# Side-chain substitutions in a minibinder against a Capnocytophaga virulence factor

A tryptophan in a loop, between a strand and a helix, marked the site studied on this target, a virulence factor from Capnocytophaga. The binder was a 93-residue miniprotein.

Target sequence: MYAILFDIEPSVAEQNCGVPYNQVSDKITELLQGYDFVQEQEGVYFSKTASKQETINAIEALSQKDWFLLSVKKVQTFKIENWNDFTPQIDKKMQEVVFQISR

Starting binder: SQEPAAMIILLLYLARVFVRKWEREGKITKKEKDIAIDHFNKMIDVAVENFDDPKKIQKELAKIFKELKKQPLSKLGKKFVDQLSKFFKDILN

A model of the two together, with the target as the first chain:
Amino acid sequence: MYAILFDIEPSVAEQNCGVPYNQVSDKITELLQGYDFVQEQEGVYFSKTASKQETINAIEALSQKDWFLLSVKKVQTFKIENWNDFTPQIDKKMQEVVFQISR
Amino acid sequence: SQEPAAMIILLLYLARVFVRKWEREGKITKKEKDIAIDHFNKMIDVAVENFDDPKKIQKELAKIFKELKKQPLSKLGKKFVDQLSKFFKDILN
């Protein structure tokens, strides 16, 4: 399974795309769905079927959008084996962190 | 356990979401948010580049956390960074 991850400042993306960030996010989601990538969370997309080259092609297609290229701070990709097994653990770990800092 | 780097990367992605949310809520300044995001992005780079080497990730993340803890963070930011540092050490051991 491949992941595509990017860091976008929402206010910069709104300025460069000319729409609210939820619509910027929708544009990214629609483009990446065409490459079999599904949104897991903000800035995180996974595909169980894409190859490494298809993942690179998806990133290149996204980078051809001027509003994305001007707004993104970082784009990364990596292979993961068992993402679905990690989601409950990730959420639990973050809830523990937030709980501890609220004391 | 088999993919501790993936857990670290995804926790850092969630950490960026919380820091951006706190800035929008006025709980931290834009400057503190930008400092935190920049350091979290460096940690993500380390984890991606060393995906199969948790010991190297632990060593390099410790350096970045040390630098982040020296920054002018709010009480909220300091607590958040301290707790993340502890959790990442546990994940990587």
């Amino acid at each position: 399974m491949y992941a595509i991850l990017f860091d976008i400042e929402p206010s910069v993306a709104e300025q460069n795309c000319g729409v609210p960030y939820n619509q910027v996010s929708d544009k990214i989601t629609e483009l990446l769905q065409g490459y079999d990538f599904v949104q897991e969370q903000e800035g995180v997309y996974f595909s169980k079927t894409a190859s490494k080259q298809e993942t690179i092609n998806a990133i290149e297609a996204l980078s051809q959008k001027d509003w994305f290229l001007l707004s993104v701070k970082k784009v990364q990709t990596f292979k993961i084996e068992n993402w679905n097994d990690f989601t409950p653990q990730i959420d639990k770990k973050m809830q523990e962190v937030v709980f501890q800092i609220s004391r | 356990s088999q993919e501790p780097a993936a857990m670290i990367i995804l926790l850092l992605y969630l950490a960026r979401v919380f820091v951006r949310k706190w800035e929008r809520e006025g709980k931290i300044t834009k400057k503190e948010k930008d400092i935190a995001i920049d350091h979290f992005n460096k940690m993500i780079d380390v984890a991606v580049e060393n995906f199969d080497d948790p010991k190297k990730i632990q060593k390099e993340l410790a350096k970045i956390f040390k630098e982040l803890k020296k920054q002018p963070l709010s009480k909220l930011g300091k607590k958040f960074v301290d707790q993340l540092s502890k959790f990442f050490k546990d994940i990587l051991n």

All structures were predicted by computer, and every effect was calculated from the modelled interface rather than measured. Each mutant was made from the running best and compared with it.

## Mutant 1: Ile9→Trp

Ile9, in the binder's first helix, became tryptophan. It had no assignable contacts, because the starting design could not be placed reliably on the target. Predicted affinity fell, and the start remained the running best. The mutant's position was also uncertain, so contacts offered no explanation.

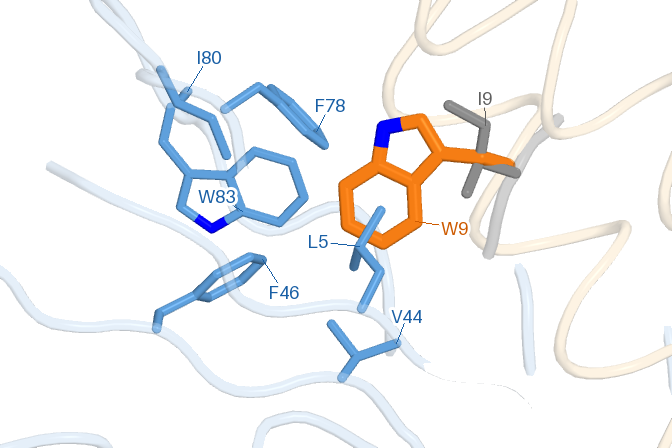
Ile9→Trp, with the old side chain gray, the new one orange, and target Leu5, Val44, Phe46, Phe78, Ile80 and Trp83 blue. In every panel, a dashed line is a polar contact in that particular model; the text follows the consensus of the predictions, so the two can differ.

## Mutant 2: Ala6→Ile and Leu14→Arg

Two first-helix residues changed together, Ala6 to isoleucine and Leu14 to arginine; neither had defined contacts beforehand. The modelled interaction became much stronger, and both substitutions were carried forward.

Ile6 lay against target Ile80 and Trp83. Arg14 formed a salt bridge with target Asp91, hydrogen-bonded to Gln41 and rested on Ile90 and Met94. Added nonpolar bulk and charge pairing could both have helped, but this mutant did not separate them.

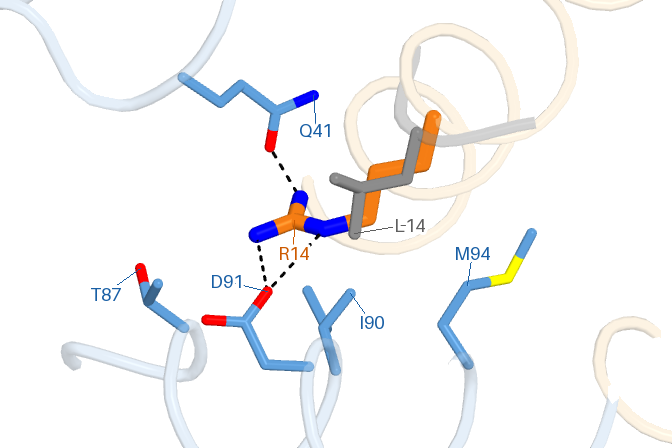
Leu14→Arg with target Gln41, Ile90, Asp91 and Met94.

## Mutant 3: Phe18→Lys and Asp34→Glu

Lysine replaced first-helix Phe18, which touched target Met94 and Val98, and glutamate replaced second-helix Asp34, which had no consistent partner. Predicted affinity hardly moved, and neither was kept. Lys18 only grazed Val98 and Glu34 found no lasting contact, suggesting that the aromatic ring contributed little.

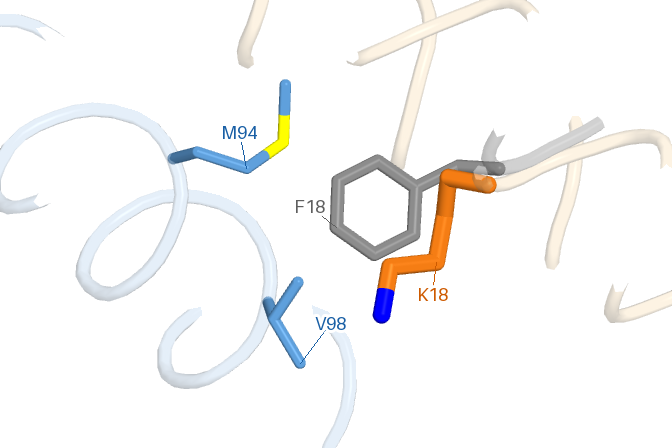
Phe18→Lys with target Met94 and Val98.

## Mutant 4: Arg14→Ile

Isoleucine replaced the arginine that bonded to target Gln41 and Asp91. Predicted affinity fell sharply, so Arg14 stayed. Ile14 still touched target Gln41, Ile90, Asp91 and Met94, but a hydrocarbon could supply neither the hydrogen bond nor the salt bridge. Packing alone was apparently insufficient here.

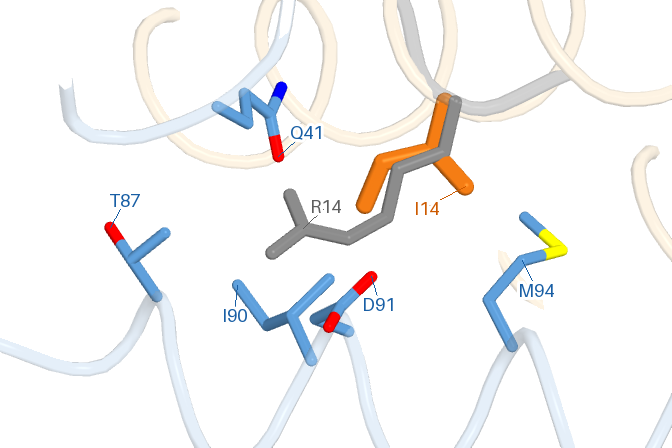
Arg14→Ile with target Gln41, Ile90, Asp91 and Met94.

## Mutant 5: Phe51→Leu

Phe51, a binder loop residue resting on target Phe78, became leucine. The modelled interaction grew stronger, making this the running best. Leu51 kept the Phe78 contact, and binder Gln2 gained a hydrogen bond to the backbone of target Lys79. The smaller side chain may have let the binder settle more comfortably against that strand.

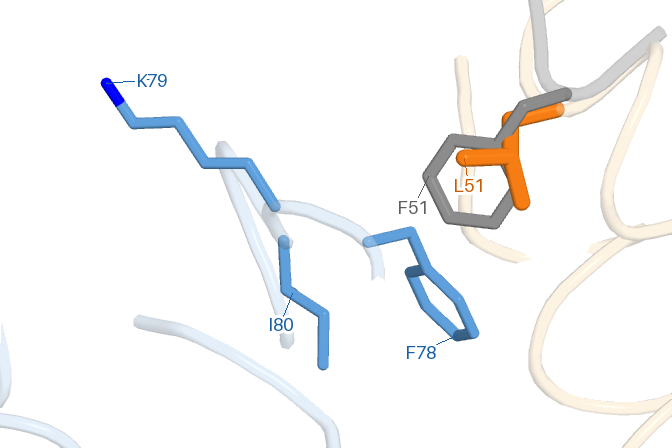
Phe51→Leu with target Phe78, Lys79 and Ile80.

## Mutant 6: Arg24→Leu

First-helix Arg24, which only brushed target Pro10, became leucine. The substitution was expected to leave affinity much the same and was not retained. Leu24 made no persistent contact, as suited a position at the interface's margin.

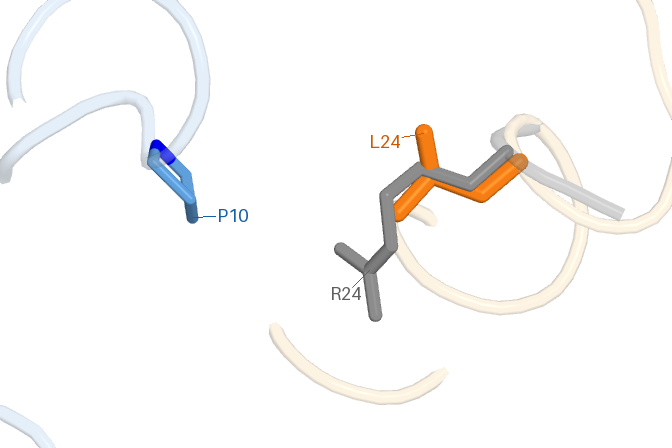
Arg24→Leu with target Pro10.

## Mutant 7: Arg14→Tyr

Tyrosine took the place of Arg14, the partner of target Gln41 and Asp91. The modelled interaction became far weaker, and the running best stood.

Tyr14 hydrogen-bonded to Asp91 but lacked the salt bridge, the Gln41 hydrogen bond and the contact with target Ile90. Binder Ile9 also lost target Leu5. Taken with the isoleucine result, this suggested that the site favored arginine's positive charge and reach.

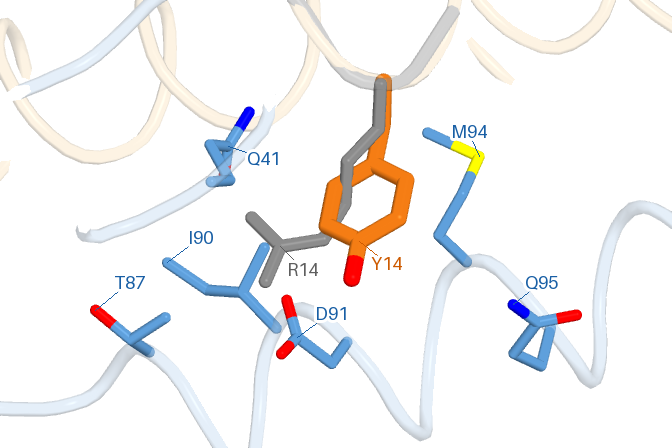
Arg14→Tyr with target Gln41, Ile90, Asp91 and Met94.

## Mutant 8: Arg20→Gln and Phe87→Tyr

First-helix Arg20, salt-bridged to target Asp7 and Glu9 but near the like-charged Lys73, became glutamine. Fourth-helix Phe87, against target Lys93, became tyrosine. Predicted affinity held level, and the pair was set aside.

Gln20 hydrogen-bonded to target Glu9, while Tyr87 hydrogen-bonded to target Glu96 and touched Val97. New bonds and reduced repulsion may have offset the lost salt bridges.

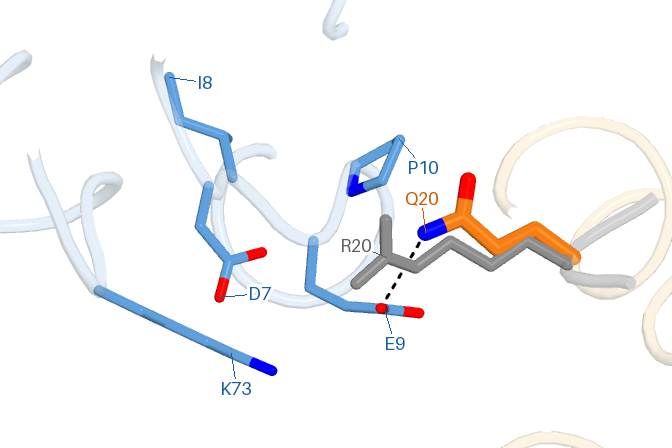
Arg20→Gln with target Asp7, Glu9, Pro10 and Lys73.

## Mutant 9: Arg16→Lys

First-helix Arg16, which lay against target Asp7 and paired with its charge, became lysine. Predicted affinity rose, and Lys16 joined the running best. The salt bridge survived without the packing, and binder Asn41 gained a backbone hydrogen bond to target Lys74. The slimmer cation perhaps allowed the neighboring helix a closer approach.

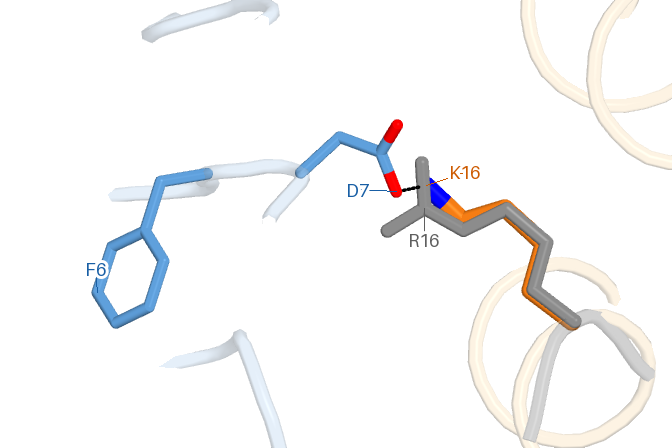
Arg16→Lys with target Phe6 and Asp7.

## Mutant 10: Phe80→Thr

Threonine replaced fourth-helix Phe80, which covered target Val97 and Ile101. The modelled interaction was about as strong as before, so Phe80 stayed. Thr80 reached only Ile101 and the binder's Asn41 bond disappeared, but binder Leu11 met target Met94, possibly compensating.

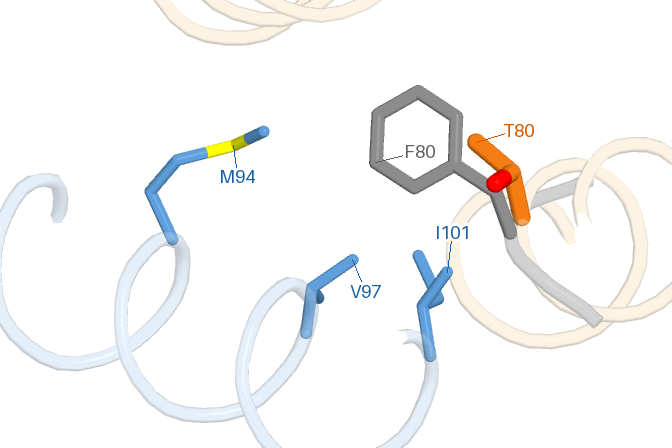
Phe80→Thr with target Met94, Val97 and Ile101.

## Mutant 11: Leu10→Met

First-helix Leu10, which touched target Gln41, Val44 and Ile90, became methionine. No appreciable change in affinity was predicted, and leucine remained. Met10 preserved a backbone hydrogen bond to Gln41 and exchanged Val44 for target Trp83, seemingly an even trade. Elsewhere, the binder's Asn41 bond was lost and its Glu23 approached the like-charged target Glu9.

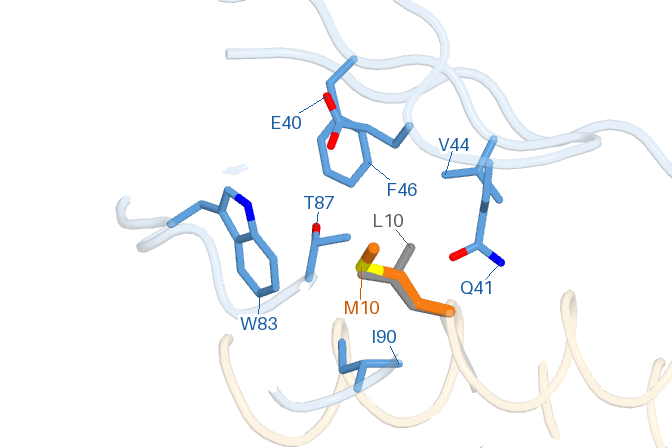
Leu10→Met with target Gln41, Val44, Trp83 and Ile90.

## Mutant 12: Ile6→Arg

Ile6, whose contact in the running best was target Ile80, became arginine. This was expected to reduce affinity greatly and was discarded.

Arg6 left Ile80, lay against target Trp83 and Phe86, and hydrogen-bonded to the backbone of Asn82 and Asn84. Binder Gln2, Arg14 and Asn41 all lost hydrogen bonds. Accommodating a charge in this nonpolar patch probably disturbed the wider interface.

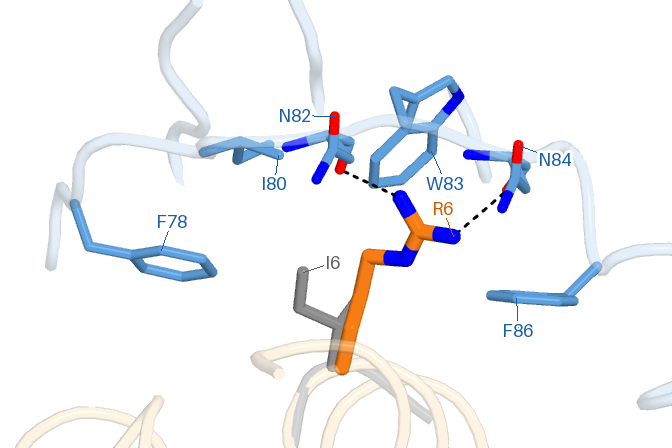
Ile6→Arg with target Ile80, Asn82, Trp83, Asn84 and Phe86.

## Mutant 13: Ile6→Leu

Ile6, still against target Ile80, became its isomer leucine. The modelled interaction strengthened, and Leu6 was carried forward.

Leucine touched target Phe78, Ile80, Trp83 and Phe86, and binder Tyr13 gained a hydrogen bond to the backbone of target Phe6. Branching one carbon farther from the main chain apparently filled the patch better, without the charge that arginine had brought.

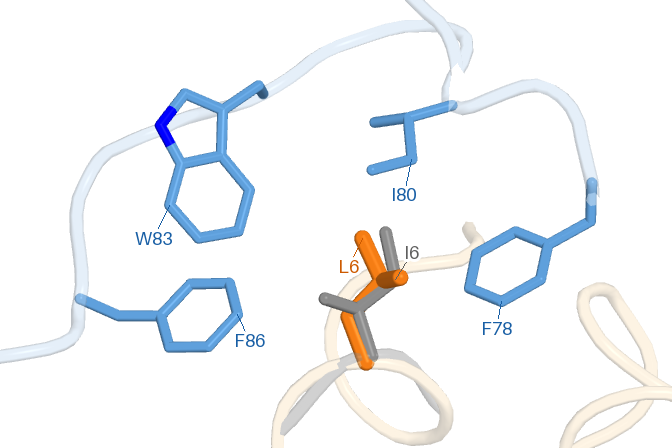
Ile6→Leu with target Phe78, Ile80, Trp83 and Phe86.

## Mutant 14: Phe18→Met

Methionine replaced Phe18 beside target Met94 and Val98. Predicted affinity was essentially unchanged, and Phe18 stayed. Met18 scarcely reached Val98, and the binder's Tyr13 hydrogen bond was lost. As with lysine, the ring appeared dispensable.

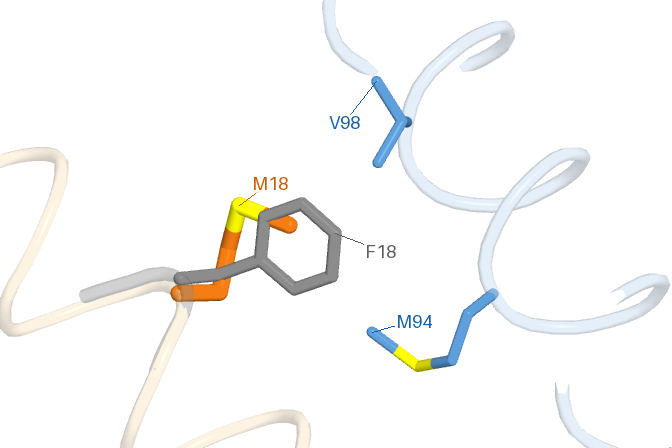
Phe18→Met with target Met94 and Val98.

## Mutant 15: Leu11→Val

First-helix Leu11, which touched target Ile90, was shortened to valine. The modelled interaction remained comparable, leaving the running best in place. Val11 still reached Ile90, which probably explained the tolerance, although binder Tyr13 lost its hydrogen bond.

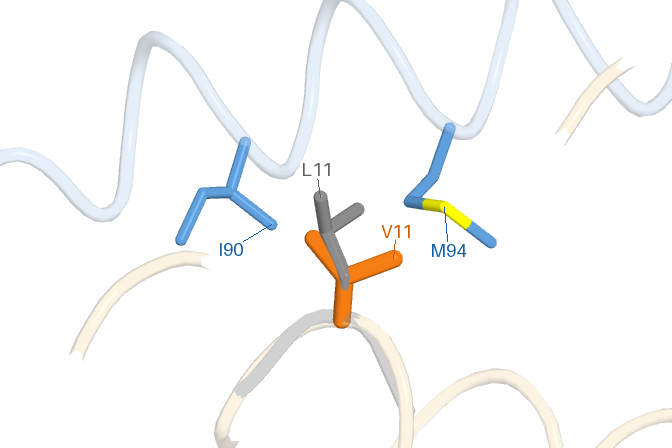
Leu11→Val with target Ile90 and Met94.

## Mutant 16: Ile9→Val

Ile9, now resting on target Leu5 and Phe78, became valine. Predicted affinity stayed about level, and isoleucine was retained. Val9 kept only the Leu5 contact. A small trim thus seemed acceptable, whereas tryptophan, tested in the uncertain starting design, may have been too large.

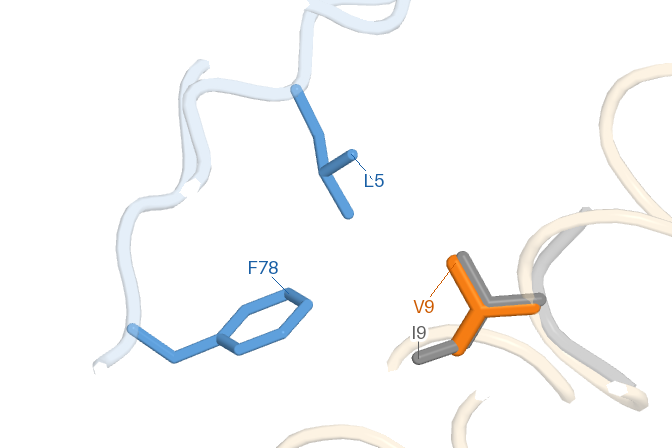
Ile9→Val with target Leu5 and Phe78.

## What the target wanted from a binder

The best design overall was mutant 13, carrying Ala6→Leu, Leu14→Arg, Arg16→Lys and Phe51→Leu. Its predicted affinity far exceeded that of the start, and its interface was modelled with confidence.

Final binder: SQEPALMIILLLYRAKVFVRKWEREGKITKKEKDIAIDHFNKMIDVAVENLDDPKKIQKELAKIFKELKKQPLSKLGKKFVDQLSKFFKDILN

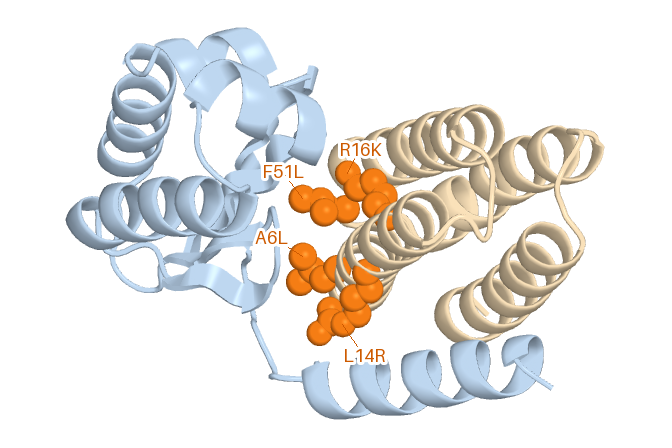
The final complex, with the target pale blue, the binder pale orange and side chains differing from the start as orange spheres.

The predictions favored an interface carried mainly by the binder's first helix. Position 14 called for arginine, linking target Gln41 and Asp91, and position 6 for leucine, nestled among target Phe78, Ile80, Trp83 and Phe86. Lysine was preferred to arginine at 16, opposite target Asp7, and leucine to phenylalanine at loop position 51, beside target Phe78.

Binder positions 9, 10 and 11 supplied nonpolar packing and accepted conservative substitutions, while 18, 20, 24, 34, 80 and 87 tolerated those tried, some only tested in pairs. The models argued against an uncharged residue such as isoleucine or tyrosine at 14, arginine at 6 and, less certainly, tryptophan at 9.